The target is probable endonuclease 4 (nfo) from Persephonella marina.

Target sequence: MVKIGAHVSSSKSLDLVFDRGREIGADTIQFFLSSPRSWHWKERSDEEKELFIQKRRETGISPVIAHSSYLFNLASSDPVLRKKSINGVIRELKLCEELKIDYYVIHAGKSKGLKESEAVKNIIDSVKEIFSKVKLKHTFFLYETLAGQKGEIGKTTDELAQLMEPFKKENTGVCVDTCHIYSAGYKINDEEGFYSYRSELSKKIGLENVKVIHCNDSKTPFNSKRDRHEHIGEGSIGYKGFEFFLNDEYFRRLPFILETPKTADWDIKNMERLRRLIRTAPVAQ

Starting binder, a nanobody numbered sequentially along its chain: DVQLVESGGGLVQPGGSLRLSCVASGFTFSSHAMGWVRQAPGKGLEWVSDISSGGSTGYADSVKGRFAISRDNAKNTLYLQMNRLKPEDTAVYYCAKEPYYDILTGTLEYWDYAGQGTQVTVSS

The predicted pose of the binder on its target:
Amino acid sequence: MVKIGAHVSSSKSLDLVFDRGREIGADTIQFFLSSPRSWHWKERSDEEKELFIQKRRETGISPVIAHSSYLFNLASSDPVLRKKSINGVIRELKLCEELKIDYYVIHAGKSKGLKESEAVKNIIDSVKEIFSKVKLKHTFFLYETLAGQKGEIGKTTDELAQLMEPFKKENTGVCVDTCHIYSAGYKINDEEGFYSYRSELSKKIGLENVKVIHCNDSKTPFNSKRDRHEHIGEGSIGYKGFEFFLNDEYFRRLPFILETPKTADWDIKNMERLRRLIRTAPVAQ
Amino acid sequence: DVQLVESGGGLVQPGGSLRLSCVASGFTFSSHAMGWVRQAPGKGLEWVSDISSGGSTGYADSVKGRFAISRDNAKNTLYLQMNRLKPEDTAVYYCAKEPYYDILTGTLEYWDYAGQGTQVTVSS
Repeated sequence: MVKIGAHVSSSKSLDLVFDRGREIGADTIQFFLSSPRSWHWKERSDEEKELFIQKRRETGISPVIAHSSYLFNLASSDPVLRKKSINGVIRELKLCEELKIDYYVIHAGKSKGLKESEAVKNIIDSVKEIFSKVKLKHTFFLYETLAGQKGEIGKTTDELAQLMEPFKKENTGVCVDTCHIYSAGYKINDEEGFYSYRSELSKKIGLENVKVIHCNDSKTPFNSKRDRHEHIGEGSIGYKGFEFFLNDEYFRRLPFILETPKTADWDIKNMERLRRLIRTAPVAQ
Repeated sequence: DVQLVESGGGLVQPGGSLRLSCVASGFTFSSHAMGWVRQAPGKGLEWVSDISSGGSTGYADSVKGRFAISRDNAKNTLYLQMNRLKPEDTAVYYCAKEPYYDILTGTLEYWDYAGQGTQVTVSS
């Protein structure tokens, strides 16, 4: 069965993400571990952690995905920001391991005036420091594909391959965001474009290293280098781009997470739209 | 234990005003962003306003120009002055610690804690 879900609120108590996921009919969920735009870290009691694990079991919602704070920049040449970012990722990954969260998704970094090669080196050094202090036994650390806004690292498969190279023996991988790659110049709503991108991922990264799909339409045109999410089928990608991913032999096995606008019941509507695109295999024998 | 206690709600006629208060305890109030969220009958949670530890404010389009958020760090108290109230402002109003409203998705995606809420009813 294809696993379809959404980013849900982690407000008040982490265990409520499962209630919120169930309320919208999600098979899989993503959420923040702490405020994504504050350096404040909320300590969690043992009781909250135990309740989280219990509700995961009771609801059967899986995989479970955490998204990193937006404040982190592992590429930063500012030593204060870089150290705060490294420490923040360490704290979030340790909580992921305690809660047995399957995937931790992060934006690798922004160059902010650095040459791209220097920014990549800084990210690798930061991740080496992180892994020297956190051993990932369950959780996978995933670099997210980015739209190509100025300074973003992770907009191309070449950049992601470089970031992953030193960590082949670690729990690492990639999250592919459909809006981001469409805006970065991958024409995934065209059959030739989709298969060209799939082939590029396979050759440069290895398909087995793609672990999560962020499933978002785009308010902006192809190759815009802009990150503006839209409801499924109402943006520039349209239904075809999602249909290709949902029916691909490999990608269909991955969790599909909506990060679309969420007013009213739009998560329910967008999940229904995605589910209608899934083709059933003919009955064999 | 973090405690957030809202008060000042009630029944008011359209065009009226109310001032909500939220008294905070169990944390260093002055070091945290605070905000107001509301839930209308049969609706989800809606971000209303927030204020940073340094006093920077944000407002939902539906309340901008009518509502004013403020804080008194010496009294550990968050306020919401609500003017020119409309029937669509009817909701339970919650005080929230460290709220995160994501303008790109248009949703309230995080908060640490919220109070039990105070009812505001705007009806003639």

All structures and outcomes here are computed predictions, not laboratory measurements.

## Variant 1: Thr107 to Glu

The starting binder has no reliably placed complex, so its Thr107 has no assignable contacts. The Glu variant's predicted affinity sinks below that of the start, which remains the working design. The variant's placement is also uncertain, so contacts cannot explain the loss.

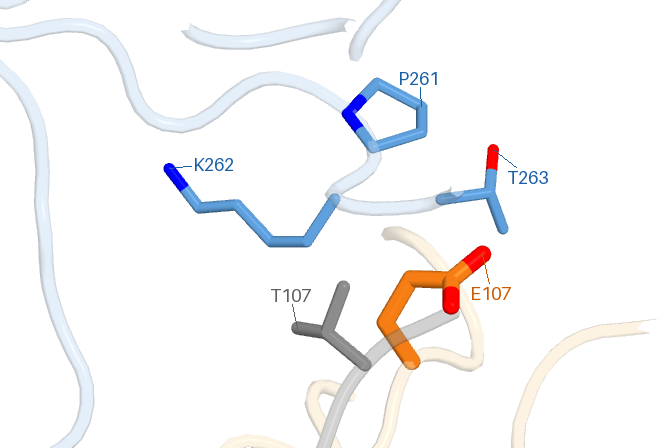
Binder Thr107 (gray) to Glu (orange), with target Pro261, Lys262 and Thr263 in blue. These views use one predicted model apiece and draw its polar contacts as dashes; the text goes by what most predictions agree on, which may be fewer bonds.

## Variant 2: Tyr110 to Gln

Binder Tyr110 likewise has no defined partners. When Gln is introduced, the modelled complex is probably weaker, and Tyr stays. No dependable binding mode emerges to suggest why.

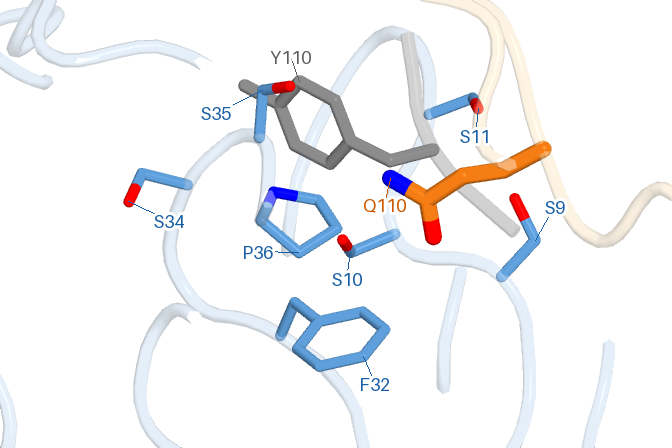
Binder Tyr110 to Gln, with target Ser9 through Ser11, Phe32 and Ser34 through Pro36.

## Variant 3: Thr107 to Ala

Binder Thr107, still without assignable contacts, is trimmed to a methyl side chain. Predicted binding shows a large gain, and this variant becomes the working design.

The binder now takes a definite position, with Ala107 resting against target Lys262. Since Ala outperforms both Thr and Glu, this spot may prefer a small nonpolar group, despite the lysine's positive charge.

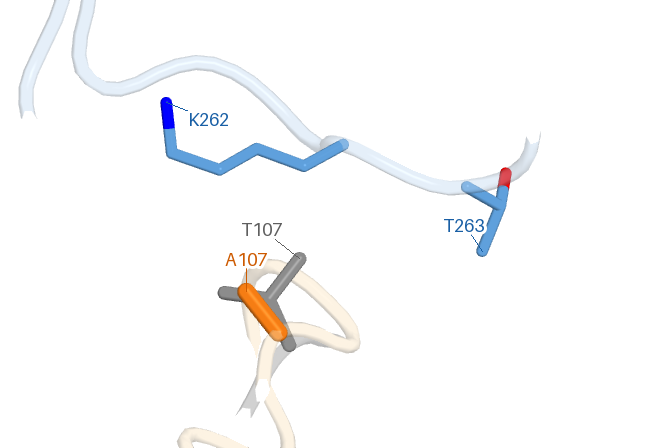
Binder Thr107 to Ala, with target Lys262 and Thr263.

## Variant 4: Tyr100 to Asp

Binder Tyr100 lies against target Phe32, Pro36 and Arg37. Carrying Asp instead, the binder is predicted to interact far more weakly than the working design, so Tyr is retained.

The complex loses its defined arrangement. A short carboxylate probably cannot replace the broad surface that an aromatic ring offers to phenylalanine and proline.

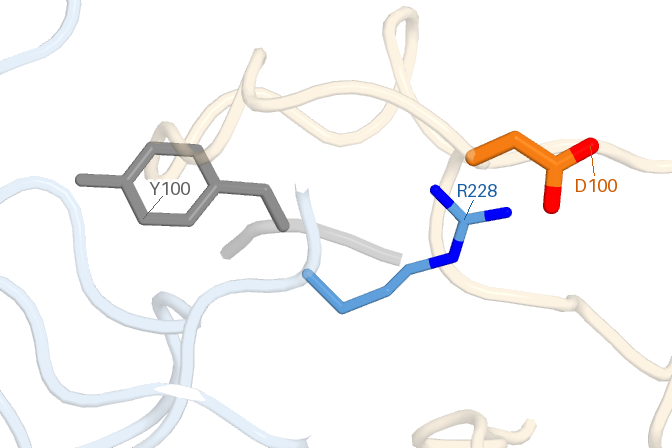
Binder Tyr100 to Asp, with target Arg228 and the previous binder overlaid on the new pose.

## Variant 5: Ala33 to Asn

Binder Ala33 makes no persistent contact with the target. Computationally, the Asn variant binds much less favorably than the working design, and it is set aside.

Its position on the target is unresolved. One possibility is that the polar amide sheds water without finding a hydrogen-bond partner, but no contacts establish this.

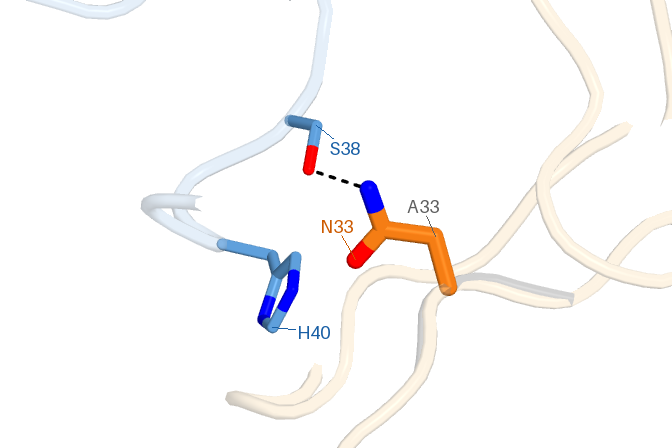
Binder Ala33 to Asn, with target Ser38 and His40 and the previous binder overlaid on the new pose.

## Variant 6: Ala33 to Tyr

The same binder alanine, lacking a regular target partner, becomes aromatic. The predicted interface is better than that of the working design, and Tyr33 is carried forward alongside Ala107.

Tyr33 sits against target Arg37, which also gains a salt bridge to binder Asp50 and a hydrogen bond to the backbone of binder Pro99. Aromatic rings pair well with arginine's flat, charged end, so the tyrosine may hold Arg37 where these other partners can reach it.

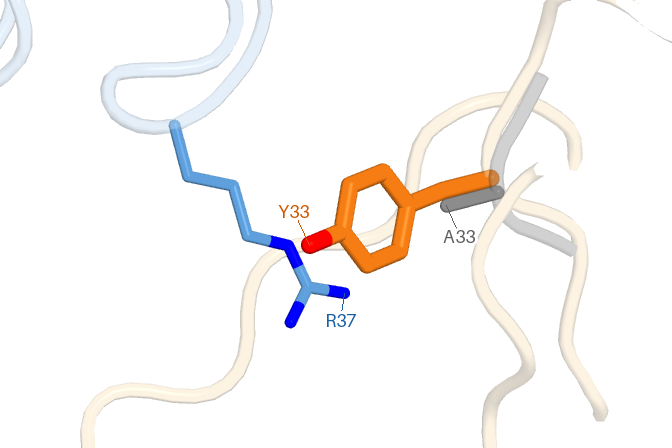
Binder Ala33 to Tyr, with target Arg37.

## Variant 7: Trp111 to Thr

Binder Trp111 presses against target Ser11 and Lys12. Its backbone hydrogen-bonds to both, and its side chain adds a hydrogen bond to Ser11. The Thr variant's predicted affinity falls below that of the working design, which keeps Trp.

Thr111 preserves the backbone bonds and the packing against Ser11, but loses the side-chain bond and the packing against Lys12. Binder Glu109 also leaves target Phe32, and binder Tyr110 loses its backbone bond to Ser11. Binder Asp102 and Thr105 gain side-chain bonds to the backbone of target Lys262, while Thr105's backbone bond there disappears. The smaller side chain probably supports this loop less well.

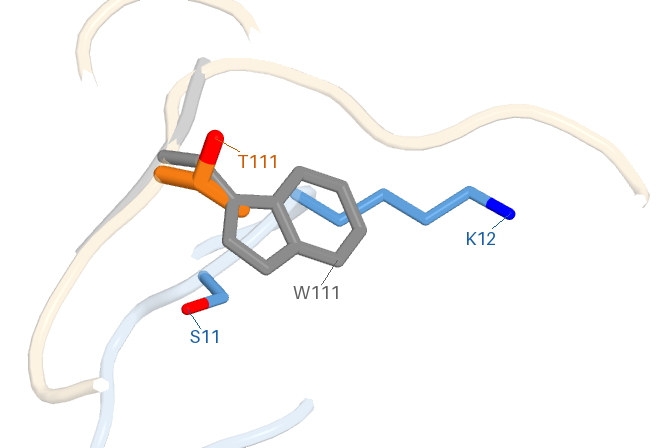
Binder Trp111 to Thr, with target Ser11 and Lys12.

## Variant 8: Trp111 to Ala

This mutation removes the rings that binder Trp111 lays against target Ser11 and Lys12. With Ala introduced, the modelled complex is far weaker, and the working design is unchanged.

Ala111 keeps the backbone bonds but packs against neither residue. Binder Glu109 loses contacts with target Ser10 and Phe32, and binder Thr105 trades its backbone bond to target Lys262 for packing nearby. Binder Ala114 now touches Lys12, apparently without compensating. The decline from Trp through Thr to Ala suggests that side-chain surface matters here.

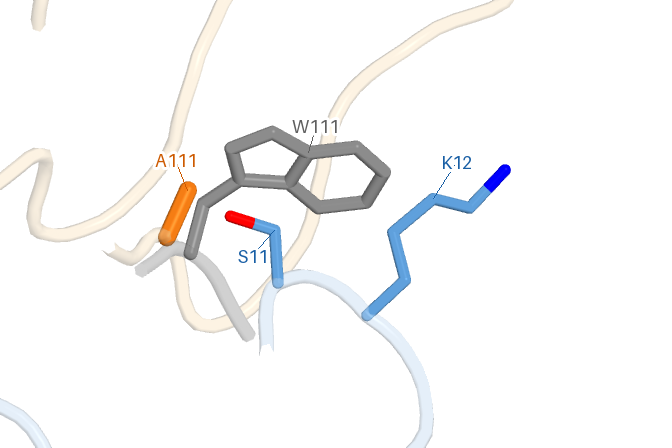
Binder Trp111 to Ala, with target Ser11 and Lys12.

## Variant 9: Pro99 to Glu

Binder Pro99 hydrogen-bonds through its backbone to target Arg37. Predicted binding for the Glu variant shows a large loss relative to the working design, so Pro stays.

The binder can no longer be placed with confidence. Glu has a backbone carbonyl too, so proline's contribution may be to restrict the loop's shape.

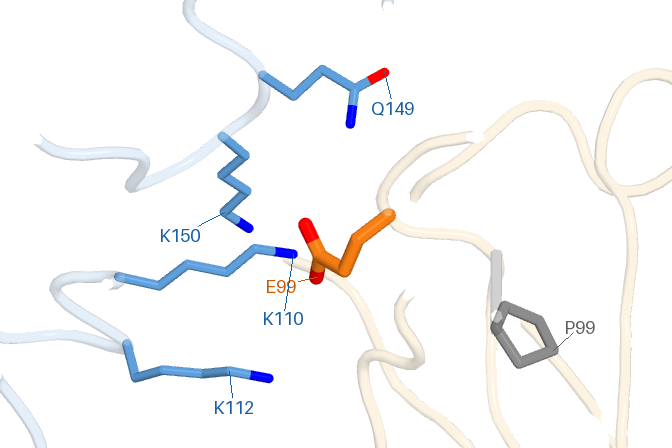
Binder Pro99 to Glu, with target Lys110, Lys112, Gln149 and Lys150 and the previous binder overlaid on the new pose.

## Variant 10: Trp111 to Phe

Binder Trp111 covers target Ser11 and Lys12, and its side chain hydrogen-bonds to Ser11. Carrying Phe, the binder is expected to interact more strongly than the working design, and the mutation is kept.

Phe111 retains the packing and backbone bonds to both residues, giving up only the side-chain hydrogen bond. That bond therefore seems dispensable, while aromatic packing seems important. The contacts do not show why Phe surpasses Trp.

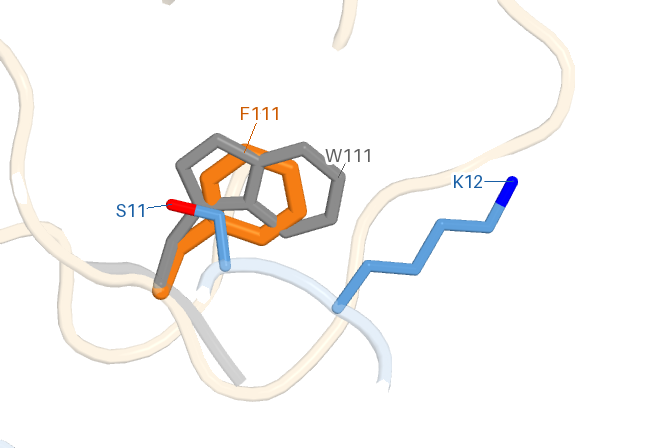
Binder Trp111 to Phe, with target Ser11 and Lys12.

## Variant 11: Ser31 to His

The backbone of binder Ser31 hydrogen-bonds to target His40. Computationally, the His variant binds less favorably than the working design, and it is dropped.

His31 has no lasting target contact, and binder Leu108 and Glu109 lose their backbone bonds to target Ser9. Binder Lys97 now bonds to His40, while binder Tyr100 and Glu109 reach target Tyr70 and His7, respectively. Such scattered changes suggest a shift in how the binder sits.

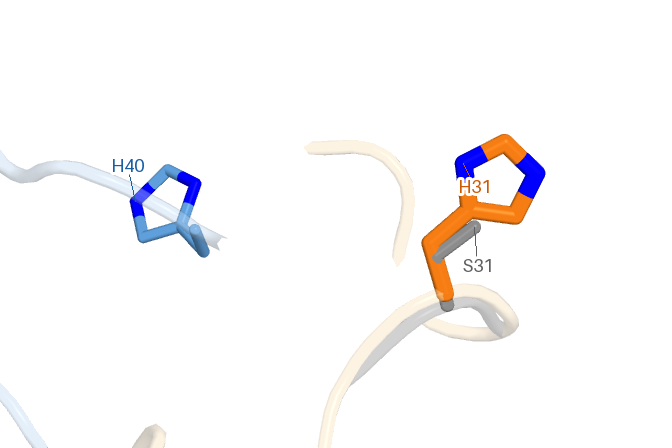
Binder Ser31 to His, with target His40.

## Variant 12: Ser31 to Ala

Binder Ser31, the backbone partner of target His40, has its hydroxyl removed. The predicted interface is far worse than that of the working design, which keeps Ser.

No trustworthy placement remains. The hydroxyl may help shape the binder's own loop, since a backbone contact alone does not explain this sensitivity.

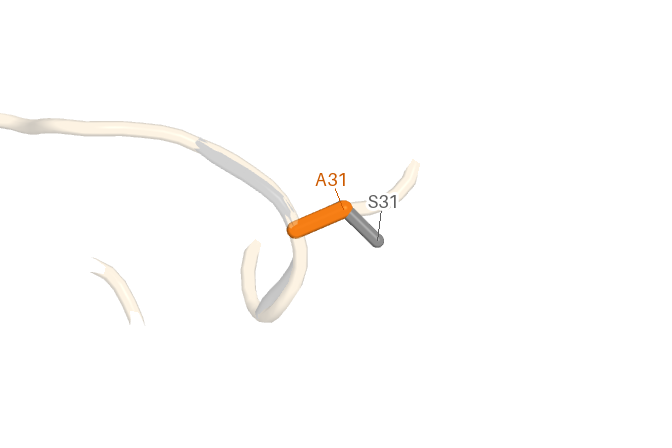
Binder Ser31 to Ala, with the previous binder overlaid on the new pose and no target residue near enough to draw.

## Variant 13: Asp112 to Gln

Binder Asp112 rests against target Lys42 and hydrogen-bonds to it through the backbone. The Gln variant's predicted affinity drops far below that of the working design, so Asp remains.

The binding mode becomes uncertain. A short, negative side chain may suit the neighboring lysine, although no salt bridge between them is modelled.

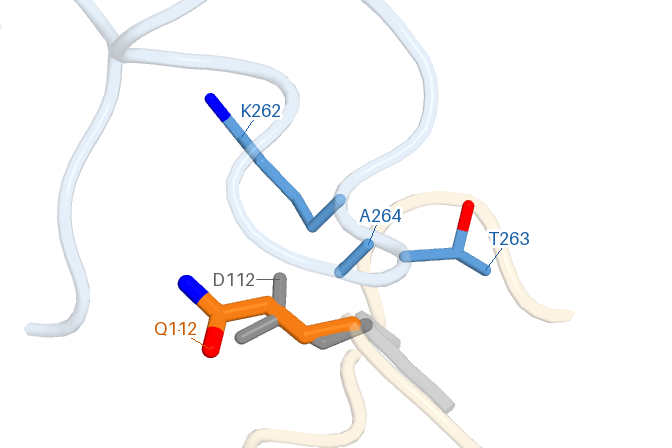
Binder Asp112 to Gln, with target Lys262, Thr263 and Ala264 and the previous binder overlaid on the new pose.

## Variant 14: Ser31 to Thr

Binder Ser31, whose backbone meets target His40, gains a methyl group beside its hydroxyl. When Thr is introduced, the modelled complex is much weaker than the working design's, and Ser is retained.

Again the binder has no settled position. A hydroxyl alone appears insufficient, and branching may disturb the loop.

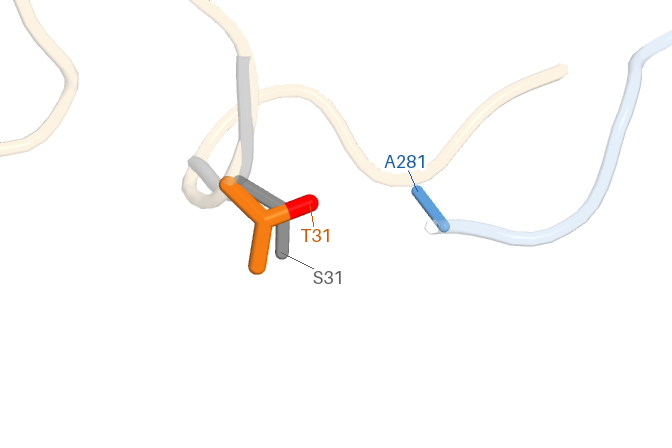
Binder Ser31 to Thr, with target Ala281 and the previous binder overlaid on the new pose.

## What the target wants

Variant 10 is the best overall, combining Ala33 to Tyr, Thr107 to Ala and Trp111 to Phe. It is predicted to bind far better than the start, with a confidently modelled interface.

Final sequence: DVQLVESGGGLVQPGGSLRLSCVASGFTFSSHYMGWVRQAPGKGLEWVSDISSGGSTGYADSVKGRFAISRDNAKNTLYLQMNRLKPEDTAVYYCAKEPYYDILTGALEYFDYAGQGTQVTVSS

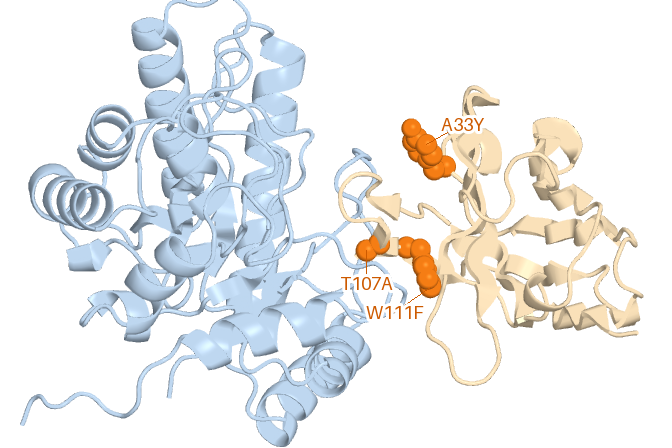
The final complex, with the target pale blue, the binder pale orange and side chains that differ from the start as orange spheres.

The predictions favor a binder that surrounds target Arg37 with aromatic rings at 33 and 100, an acid at 50 and the backbone of Pro99. Tyr100 also covers target Phe32 and Pro36.

They also favor backbone hydrogen bonds from binder residues 108 through 111 to target Ser9 through Lys12. This stretch does best with an aromatic side chain at 111, preferably Phe, and a small Ala107 against target Lys262. In the final model, binder Tyr110 lies against target Ser10, Ser34 and Ser35 and hydrogen-bonds to target Arg44. Binder Ser31 and Asp112 are preferred opposite target His40 and Lys42, respectively.

The predictions disfavor acids at binder positions 99, 100 and 107, Asn at 33, small residues at 111, and Gln at 112 and probably 110. They also disfavor His, Ala and Thr at 31, so even a residue that meets the target only through its backbone may need a particular side chain.